# Mutational analysis of a minibinder designed against an Mss4-like protein

Target, an Mss4-like protein from Saccharomycetales: MSYLTYEEAKDFENAILRCPFEKCNARLIKLLPALLETKTVITGAPEMTRESTQFFKVNDVWDFDNIGVLRPAELKTELSVVGPLAKVERLLICSDCDRGPLGFAGFKDDSETDVKKLSYFLSCESVLYDKQ

Starting minibinder, 68 residues: QNFPESYDYFVFRKGEKGEEGPGSLEIAASNIDYKDALQWFEAYKDKMAPANIKAFEKQLEELKAKQQ

This is the structural model for those sequences.
Amino acid sequence: MSYLTYEEAKDFENAILRCPFEKCNARLIKLLPALLETKTVITGAPEMTRESTQFFKVNDVWDFDNIGVLRPAELKTELSVVGPLAKVERLLICSDCDRGPLGFAGFKDDSETDVKKLSYFLSCESVLYDKQ
Amino acid sequence: QNFPESYDYFVFRKGEKGEEGPGSLEIAASNIDYKDALQWFEAYKDKMAPANIKAFEKQLEELKAKQQ
């Protein structure tokens, strides 16, 4: 198995990003150059599976190969500004094992409700990298 | 962390190869609001396979009946 951590694989364009959990490793999204270029530092994010400071931005949920998008019963952030978002609405989890969080999603505008306007942030540190 | 199936939870799935077929949107929680599920369906139904559209419509009918 040649899956790498973020620290080991951060220069691997076109890697397949995978669920970090043993006995799962579901394919999440392909790290195309355009996605790699979205990488940004976000502080104050919800607690992720691994300590997380850097995130890939995904603007259309359909760009994921496999993902779960959930509204938890209680979101443990202050629901305040997180990076470019006015509010956090959802957590990202693995669709196959239901574990995470692997990321989060929300709106840039606190009054926005159109789900097609959600911005998604996938934790760089909370996924594994499958070099092709 | 493992999340219970009772959360408001949608799954987007294209499978292991990722690029094959149109993919699916699925309701993965039992306590989801009908209007919320409908909003997600309307947003993405034209990306879904016909069989998945029919399956989701059945789930929507069940949610609507349950909440009426």

In the starting model, the binder's first strand paired with the target backbone at I67, V69 and R71. On one side, the binder's N-terminal loop lay across target L70, L91 and I93. On the other, its first helix and the following loop met target V61, W62 and V115. Charged target residues, including R71, R90, D96 and D98, bordered these nonpolar patches.

All structures described here, and all gains, losses and neutral effects, were computed rather than measured.

## 1. F3Y and Y44F

Binder F3 rested on target L70, L91, I93, G100 and P101, while Y44, in the binder's first helix, touched target V61 and W62. Relative to the starting design, this candidate was predicted to bind better, and it became the working design.

Y3 kept the old packing and added a backbone hydrogen bond with target D98. F44 additionally reached target V115 and K116, and its backbone hydrogen-bonded to W62. A ring without a hydroxyl may suit that largely nonpolar patch, although neither mutation was tested alone.

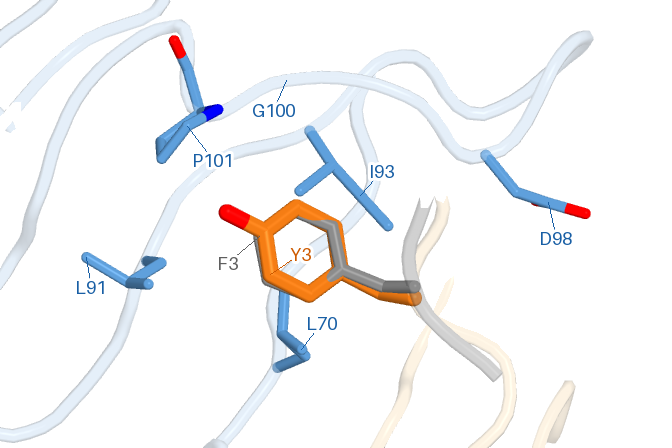
F3Y beside target L70, L91, I93 and D98, with the old side chain gray, the new one orange and target residues blue. Here and below, any dashes link polar atoms that lie close in one sampled model; the description keeps to bonds found in a majority of the models.

## 2. E16P and M48K

Both positions lay in binder loops, where E16 grazed target R27 and M48 lay against target W62. The pair was predicted to strongly disfavor binding and was dropped.

K48 still touched W62, but P16 had no stable contact. Binder K14 lost contacts with target W62 and N66 while gaining a salt bridge to D65. Proline may have distorted the loop, or lysine may have been a poorer partner for W62.

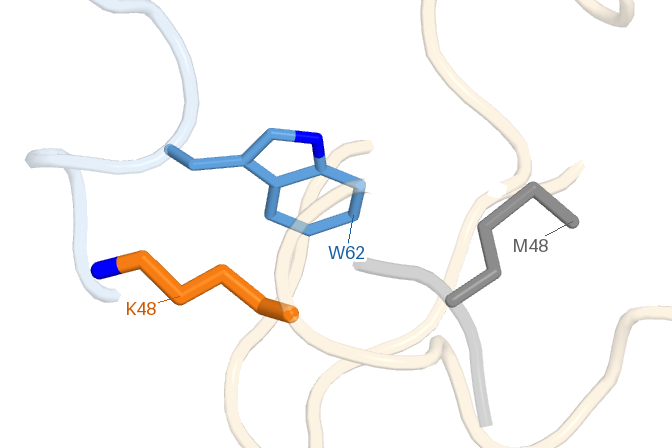
M48K beside target W62, with the old binder superimposed on the new pose.

## 3. L63I

L63, in the binder's second helix, had no persistent contact with the target. According to the model, the mutation likely enhanced binding, and it joined F3Y and Y44F in the working design.

I63 also stayed clear of the target, so the contacts did not explain the gain.

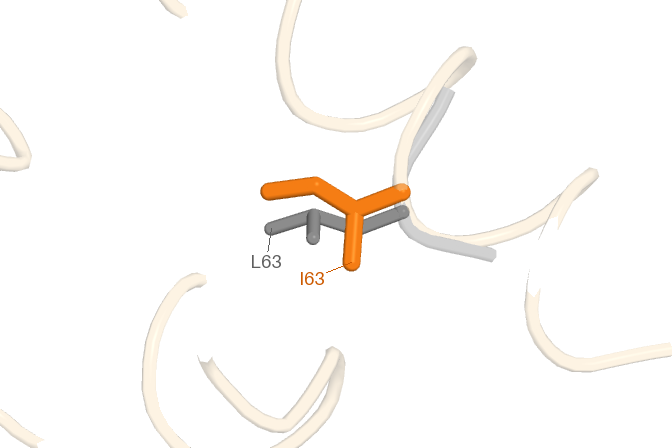
L63I, with no target residue near enough to show.

## 4. A43Y

A43, in the binder's first helix, sat against target K116. Compared with the working design, A43Y was expected to bind far worse and was not kept.

Y43 touched target V61 as well as K116, but binder W40 lost its packing against target V69 and R90. The bulky ring may have displaced the helix from its close fit.

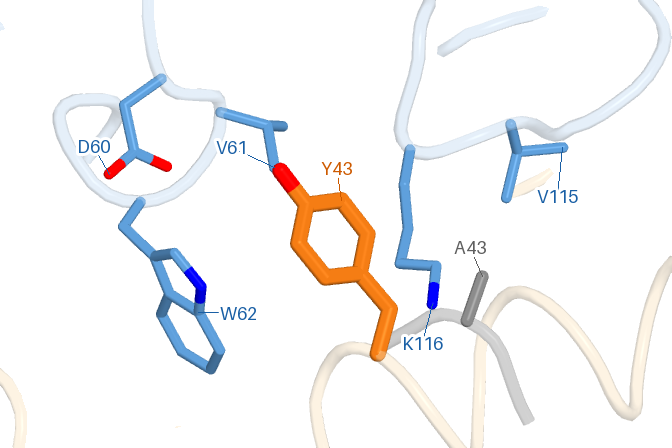
A43Y among target D60, V61, W62, V115 and K116.

## 5. Y9I and Q39E

Y9, on the binder's first strand, contacted target G68, L70 and I93 and hydrogen-bonded to D98. Binder Q39, in the first helix, touched target V115 and hydrogen-bonded to the T113 backbone. Together, the mutations were computed to disfavor binding and were discarded.

I9 retained only L70 and I93, and E39 only V115. Either lost hydrogen bond, or the reduced packing, could have contributed.

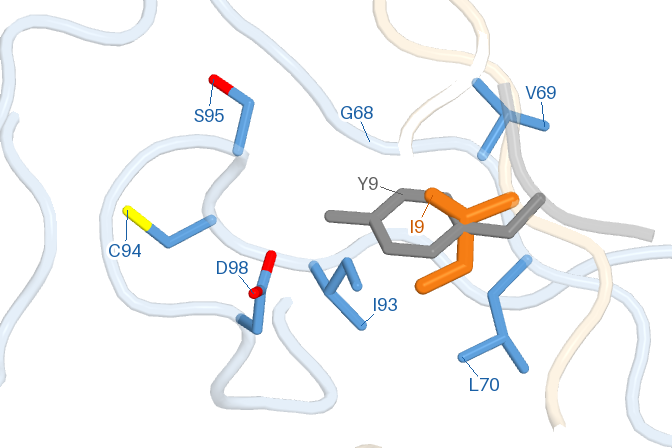
Y9I near target G68, L70, I93 and D98.

## 6. F12M and E19K

Binder F12, on the first strand, nestled among target V61, W62, I67 and V69, while binder loop residue E19 only brushed target D65. The model indicated greatly diminished binding, and the working design stood.

M12 kept the backbone pairing with I67 but lost V61 and V69, and K19 made no lasting contact. Methionine probably filled the hydrophobic pocket less completely, though E19K may have shared responsibility.

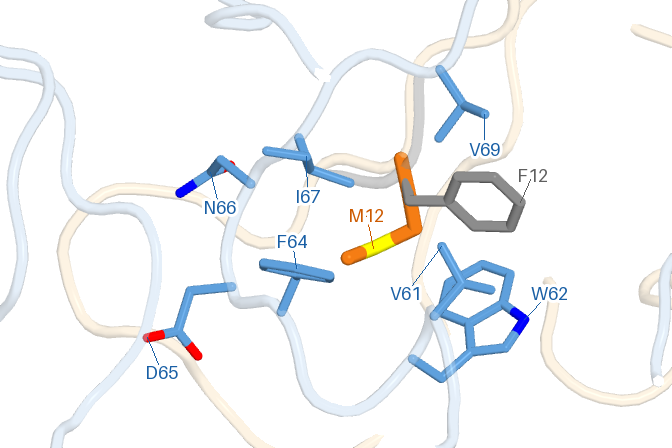
F12M among target V61, W62, I67 and V69.

## 7. Y9F

This mutation removed only the hydroxyl of binder Y9, the residue hydrogen-bonded to target D98. Relative to the working design, the candidate was predicted to bind worse and was set aside.

F9 preserved the packing against target G68, L70, I93 and D98 but lacked the hydrogen bond. This suggested that donating a bond to the acidic D98 was valuable in itself.

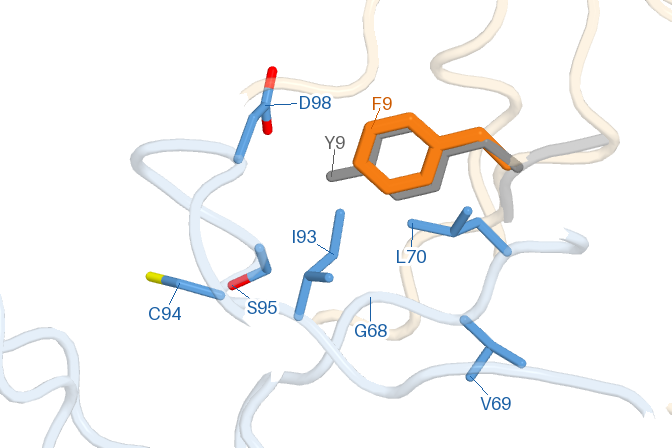
Y9F near target G68, L70, I93 and D98.

## 8. Y9I and I27V

Binder Y9, the partner of target G68, L70, I93 and D98, was replaced along with binder I27, a second-strand residue without stable target contacts. The combination disfavored binding in the model and was not adopted.

V27 remained off the interface. I9 again lost G68 and D98, and binder Y3 also lost its backbone bond to D98, making position 9 the likelier cause.

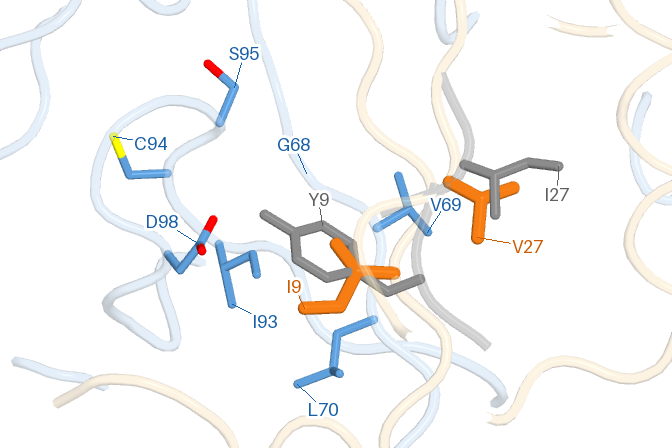
Y9I and I27V, shown with target G68, L70, I93 and D98.

## 9. D8P and Y9I

Binder D8 paired with the backbone of target R71 and formed salt bridges with R71 and R90, while its neighbor Y9 bonded to target D98. By the model's estimate, the mutations likely diminished binding, and neither was retained.

P8 kept the backbone bond but, being uncharged, gave up the salt bridges. I9 touched only target L70 and I93. Because every candidate carrying Y9I had fared worse, the cost of proline itself remained unclear.

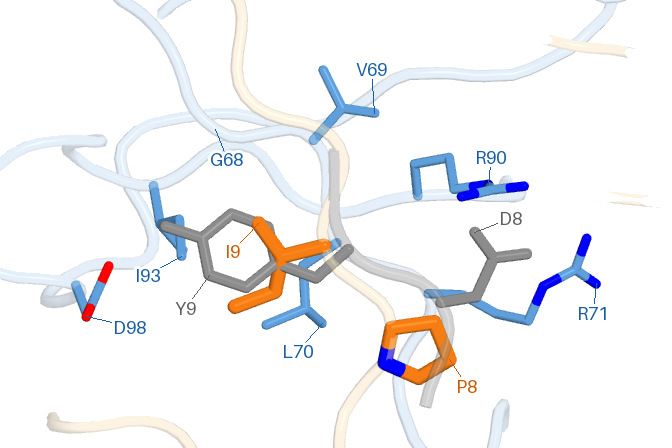
D8P and Y9I near target L70, R71, R90, I93 and D98.

## 10. D36E

D36, in the binder's first helix, made marginal contact with target R71. Against the working design, D36E was predicted to bind far worse and was rejected.

The longer E36 formed salt bridges with target R71 and R90. However, binder Y3, F12 and K14 lost packing against target L91, I67 and W62, respectively. The new charge pairs may have drawn the binder away from its hydrophobic contacts.

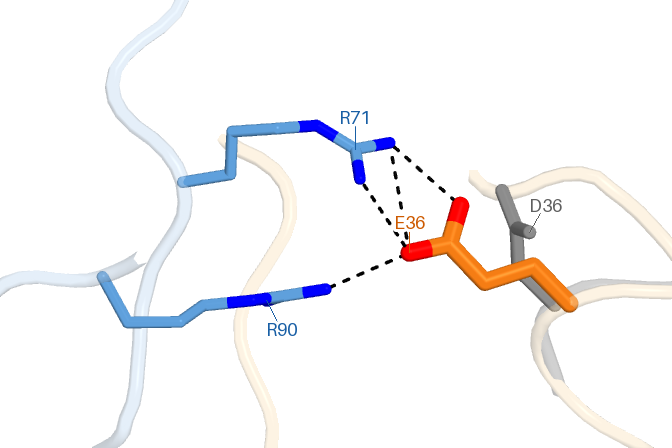
D36E beside target R71 and R90.

## 11. S6N and G15K

In the binder's loops, S6 touched target L70 and the G15 backbone hydrogen-bonded to target N66. These mutations were computed to strongly disfavor binding and were left out.

Neither new residue held a stable contact, and binder K14 lost hydrogen bonds to target W62 and N66. Glycine may have allowed a backbone shape that lysine adopts poorly, although S6N could also have mattered.

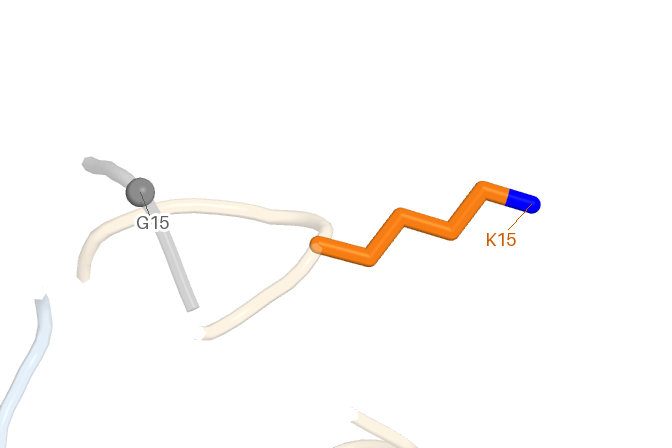
G15K, with the old binder superimposed on the new pose and no target residue near enough to show.

## 12. F10Y

Binder F10, on the first strand, paired with target V69 through the backbone. The model suggested that F10Y likely had little or no effect on binding, and the working design kept F10.

Y10 made the same bond, which plausibly explained why the added hydroxyl was tolerated.

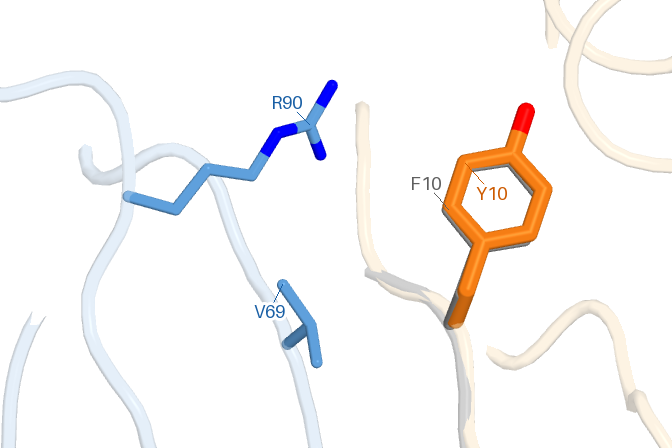
F10Y near target V69 and R90.

## 13. W40Y and M48F

Binder W40, in the first helix, spanned target V69, R90, V115 and L118, and binder M48 touched target W62. The candidate was expected to bind far worse than the working design and was dropped.

Y40 hydrogen-bonded to R90 but no longer reached V69 or L118, while F48 lost W62. Binder D8 also lost its backbone bond to target R71 and its salt bridge to R90. Reduced hydrophobic coverage at either mutated position could have driven the decline.

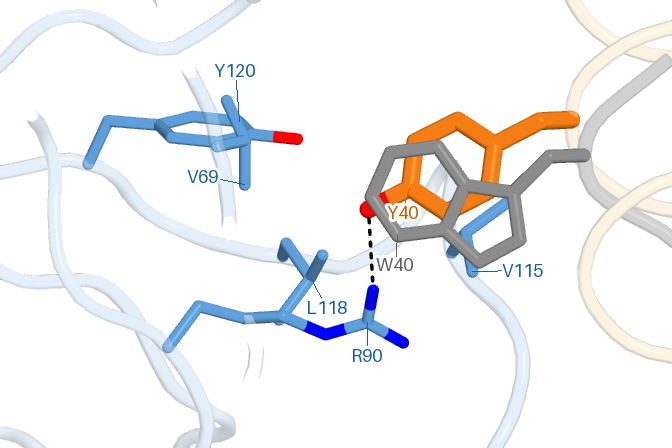
W40Y among target V69, R90, V115, L118 and Y120.

## 14. R13L and E16T

Binder R13, ending the first strand, formed a salt bridge with target D96, and binder E16 skimmed target R27. The pair was predicted to disfavor binding sharply and was discarded.

L13 lay against target N66 instead, and T16 found no stable partner. The lost salt bridge was a plausible cause, but R13L was not tested separately.

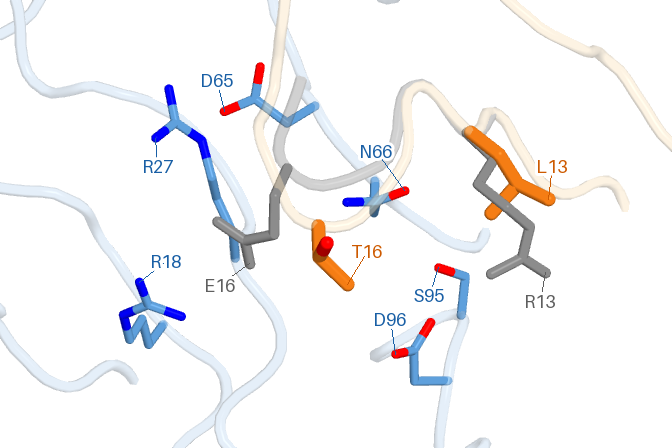
R13L and E16T near target R27, N66 and D96.

## 15. F12Y

Binder F12 occupied the pocket lined by target V61, W62, I67 and V69. According to the model, adding a hydroxyl likely diminished binding greatly, so F12 stayed.

Y12 kept the backbone bond to I67 but packed only against W62. The nonpolar pocket probably could not accommodate the extra polar group. As with methionine, contact with V61 and V69 disappeared.

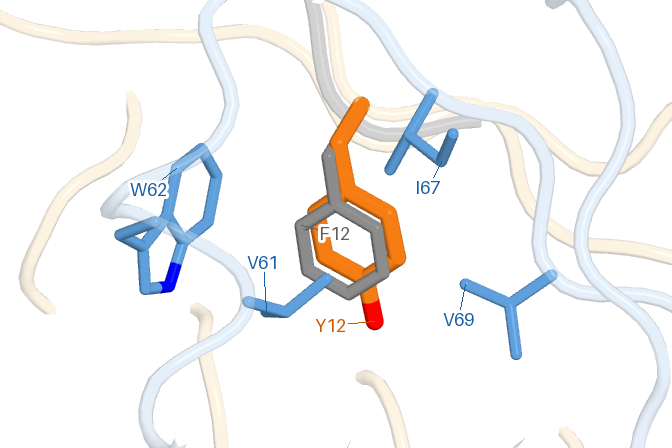
F12Y among target V61, W62, I67 and V69.

## 16. F10L and E16A

Binder F10 paired with the backbone of target V69, and binder E16 lightly touched target R27. Relative to the working design, this candidate was predicted to bind worse and was not kept.

L10 preserved the pairing, and A16 grazed target R27 and N66. Elsewhere, binder W40 lost target V69, and binder Y3 lost its bond to target D98. An aromatic ring at position 10 may have supported nearby packing, though E16A could equally have been responsible.

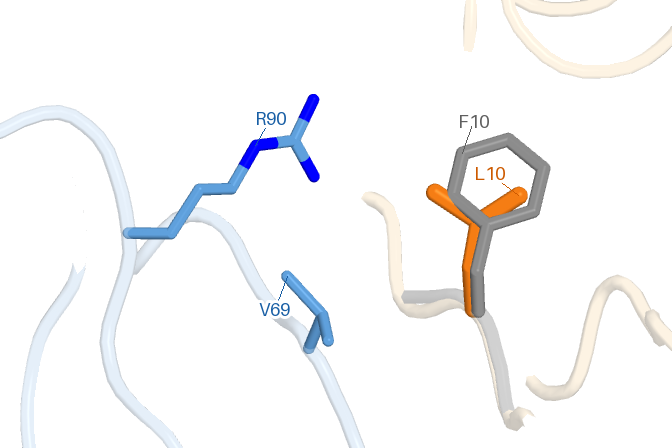
F10L near target V69 and R90.

## 17. Y9R

Binder Y9 lay over target G68, L70 and I93 while hydrogen-bonding to D98. Arginine here was computed to disfavor binding, leaving the working design unchanged.

R9 touched only L70 and, despite its charge, formed no salt bridge with D98. Like isoleucine and phenylalanine, it apparently could not reproduce tyrosine's combination of packing and a well-placed donor.

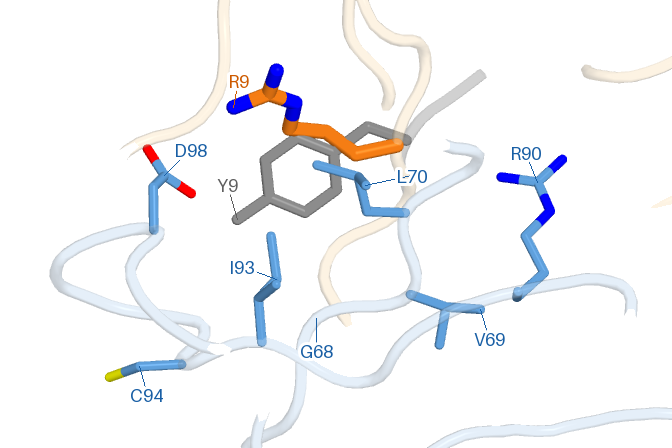
Y9R near target G68, L70, I93 and D98.

## Final design and target preferences

The best design was candidate 3, carrying F3Y, Y44F and L63I. It was predicted to bind far better than the start, with a confidently modelled interface.

Final sequence: QNYPESYDYFVFRKGEKGEEGPGSLEIAASNIDYKDALQWFEAFKDKMAPANIKAFEKQLEEIKAKQQ

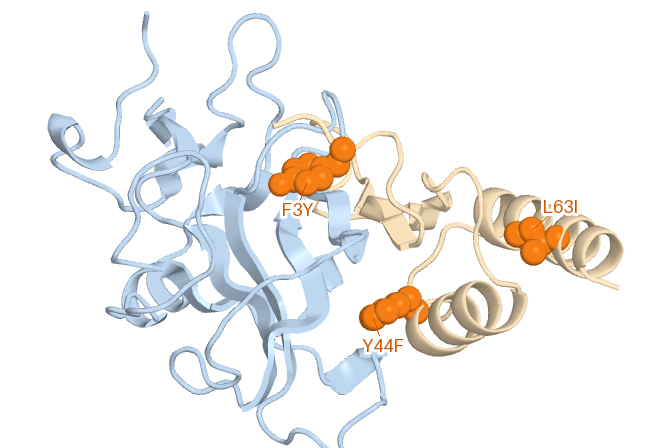
The final complex, with the target pale blue, the binder pale orange and side chains differing from the start as orange spheres.

The predictions favored a binder strand paired along target I67 to R71 and anchored by specific aromatic side chains. Binder position 9 preferred tyrosine, whose hydroxyl met target D98, whereas position 12 preferred phenylalanine in its nonpolar pocket, and position 10 accepted either. On the flanks, the favored binder placed Y3 over target L70, L91 and I93, and set W40, F44 and a small A43 against the patch around target V115. Binder I63 helped for reasons the contacts did not reveal.

Paired mutations gave more tentative support for keeping the binder's acidic D8, basic R13, flexible G15, polar Q39 and nonpolar M48. The predictions argued against aromatic bulk at position 43, a hydroxyl at position 12 and a longer acid at position 36, where new salt bridges came with a loss of existing packing.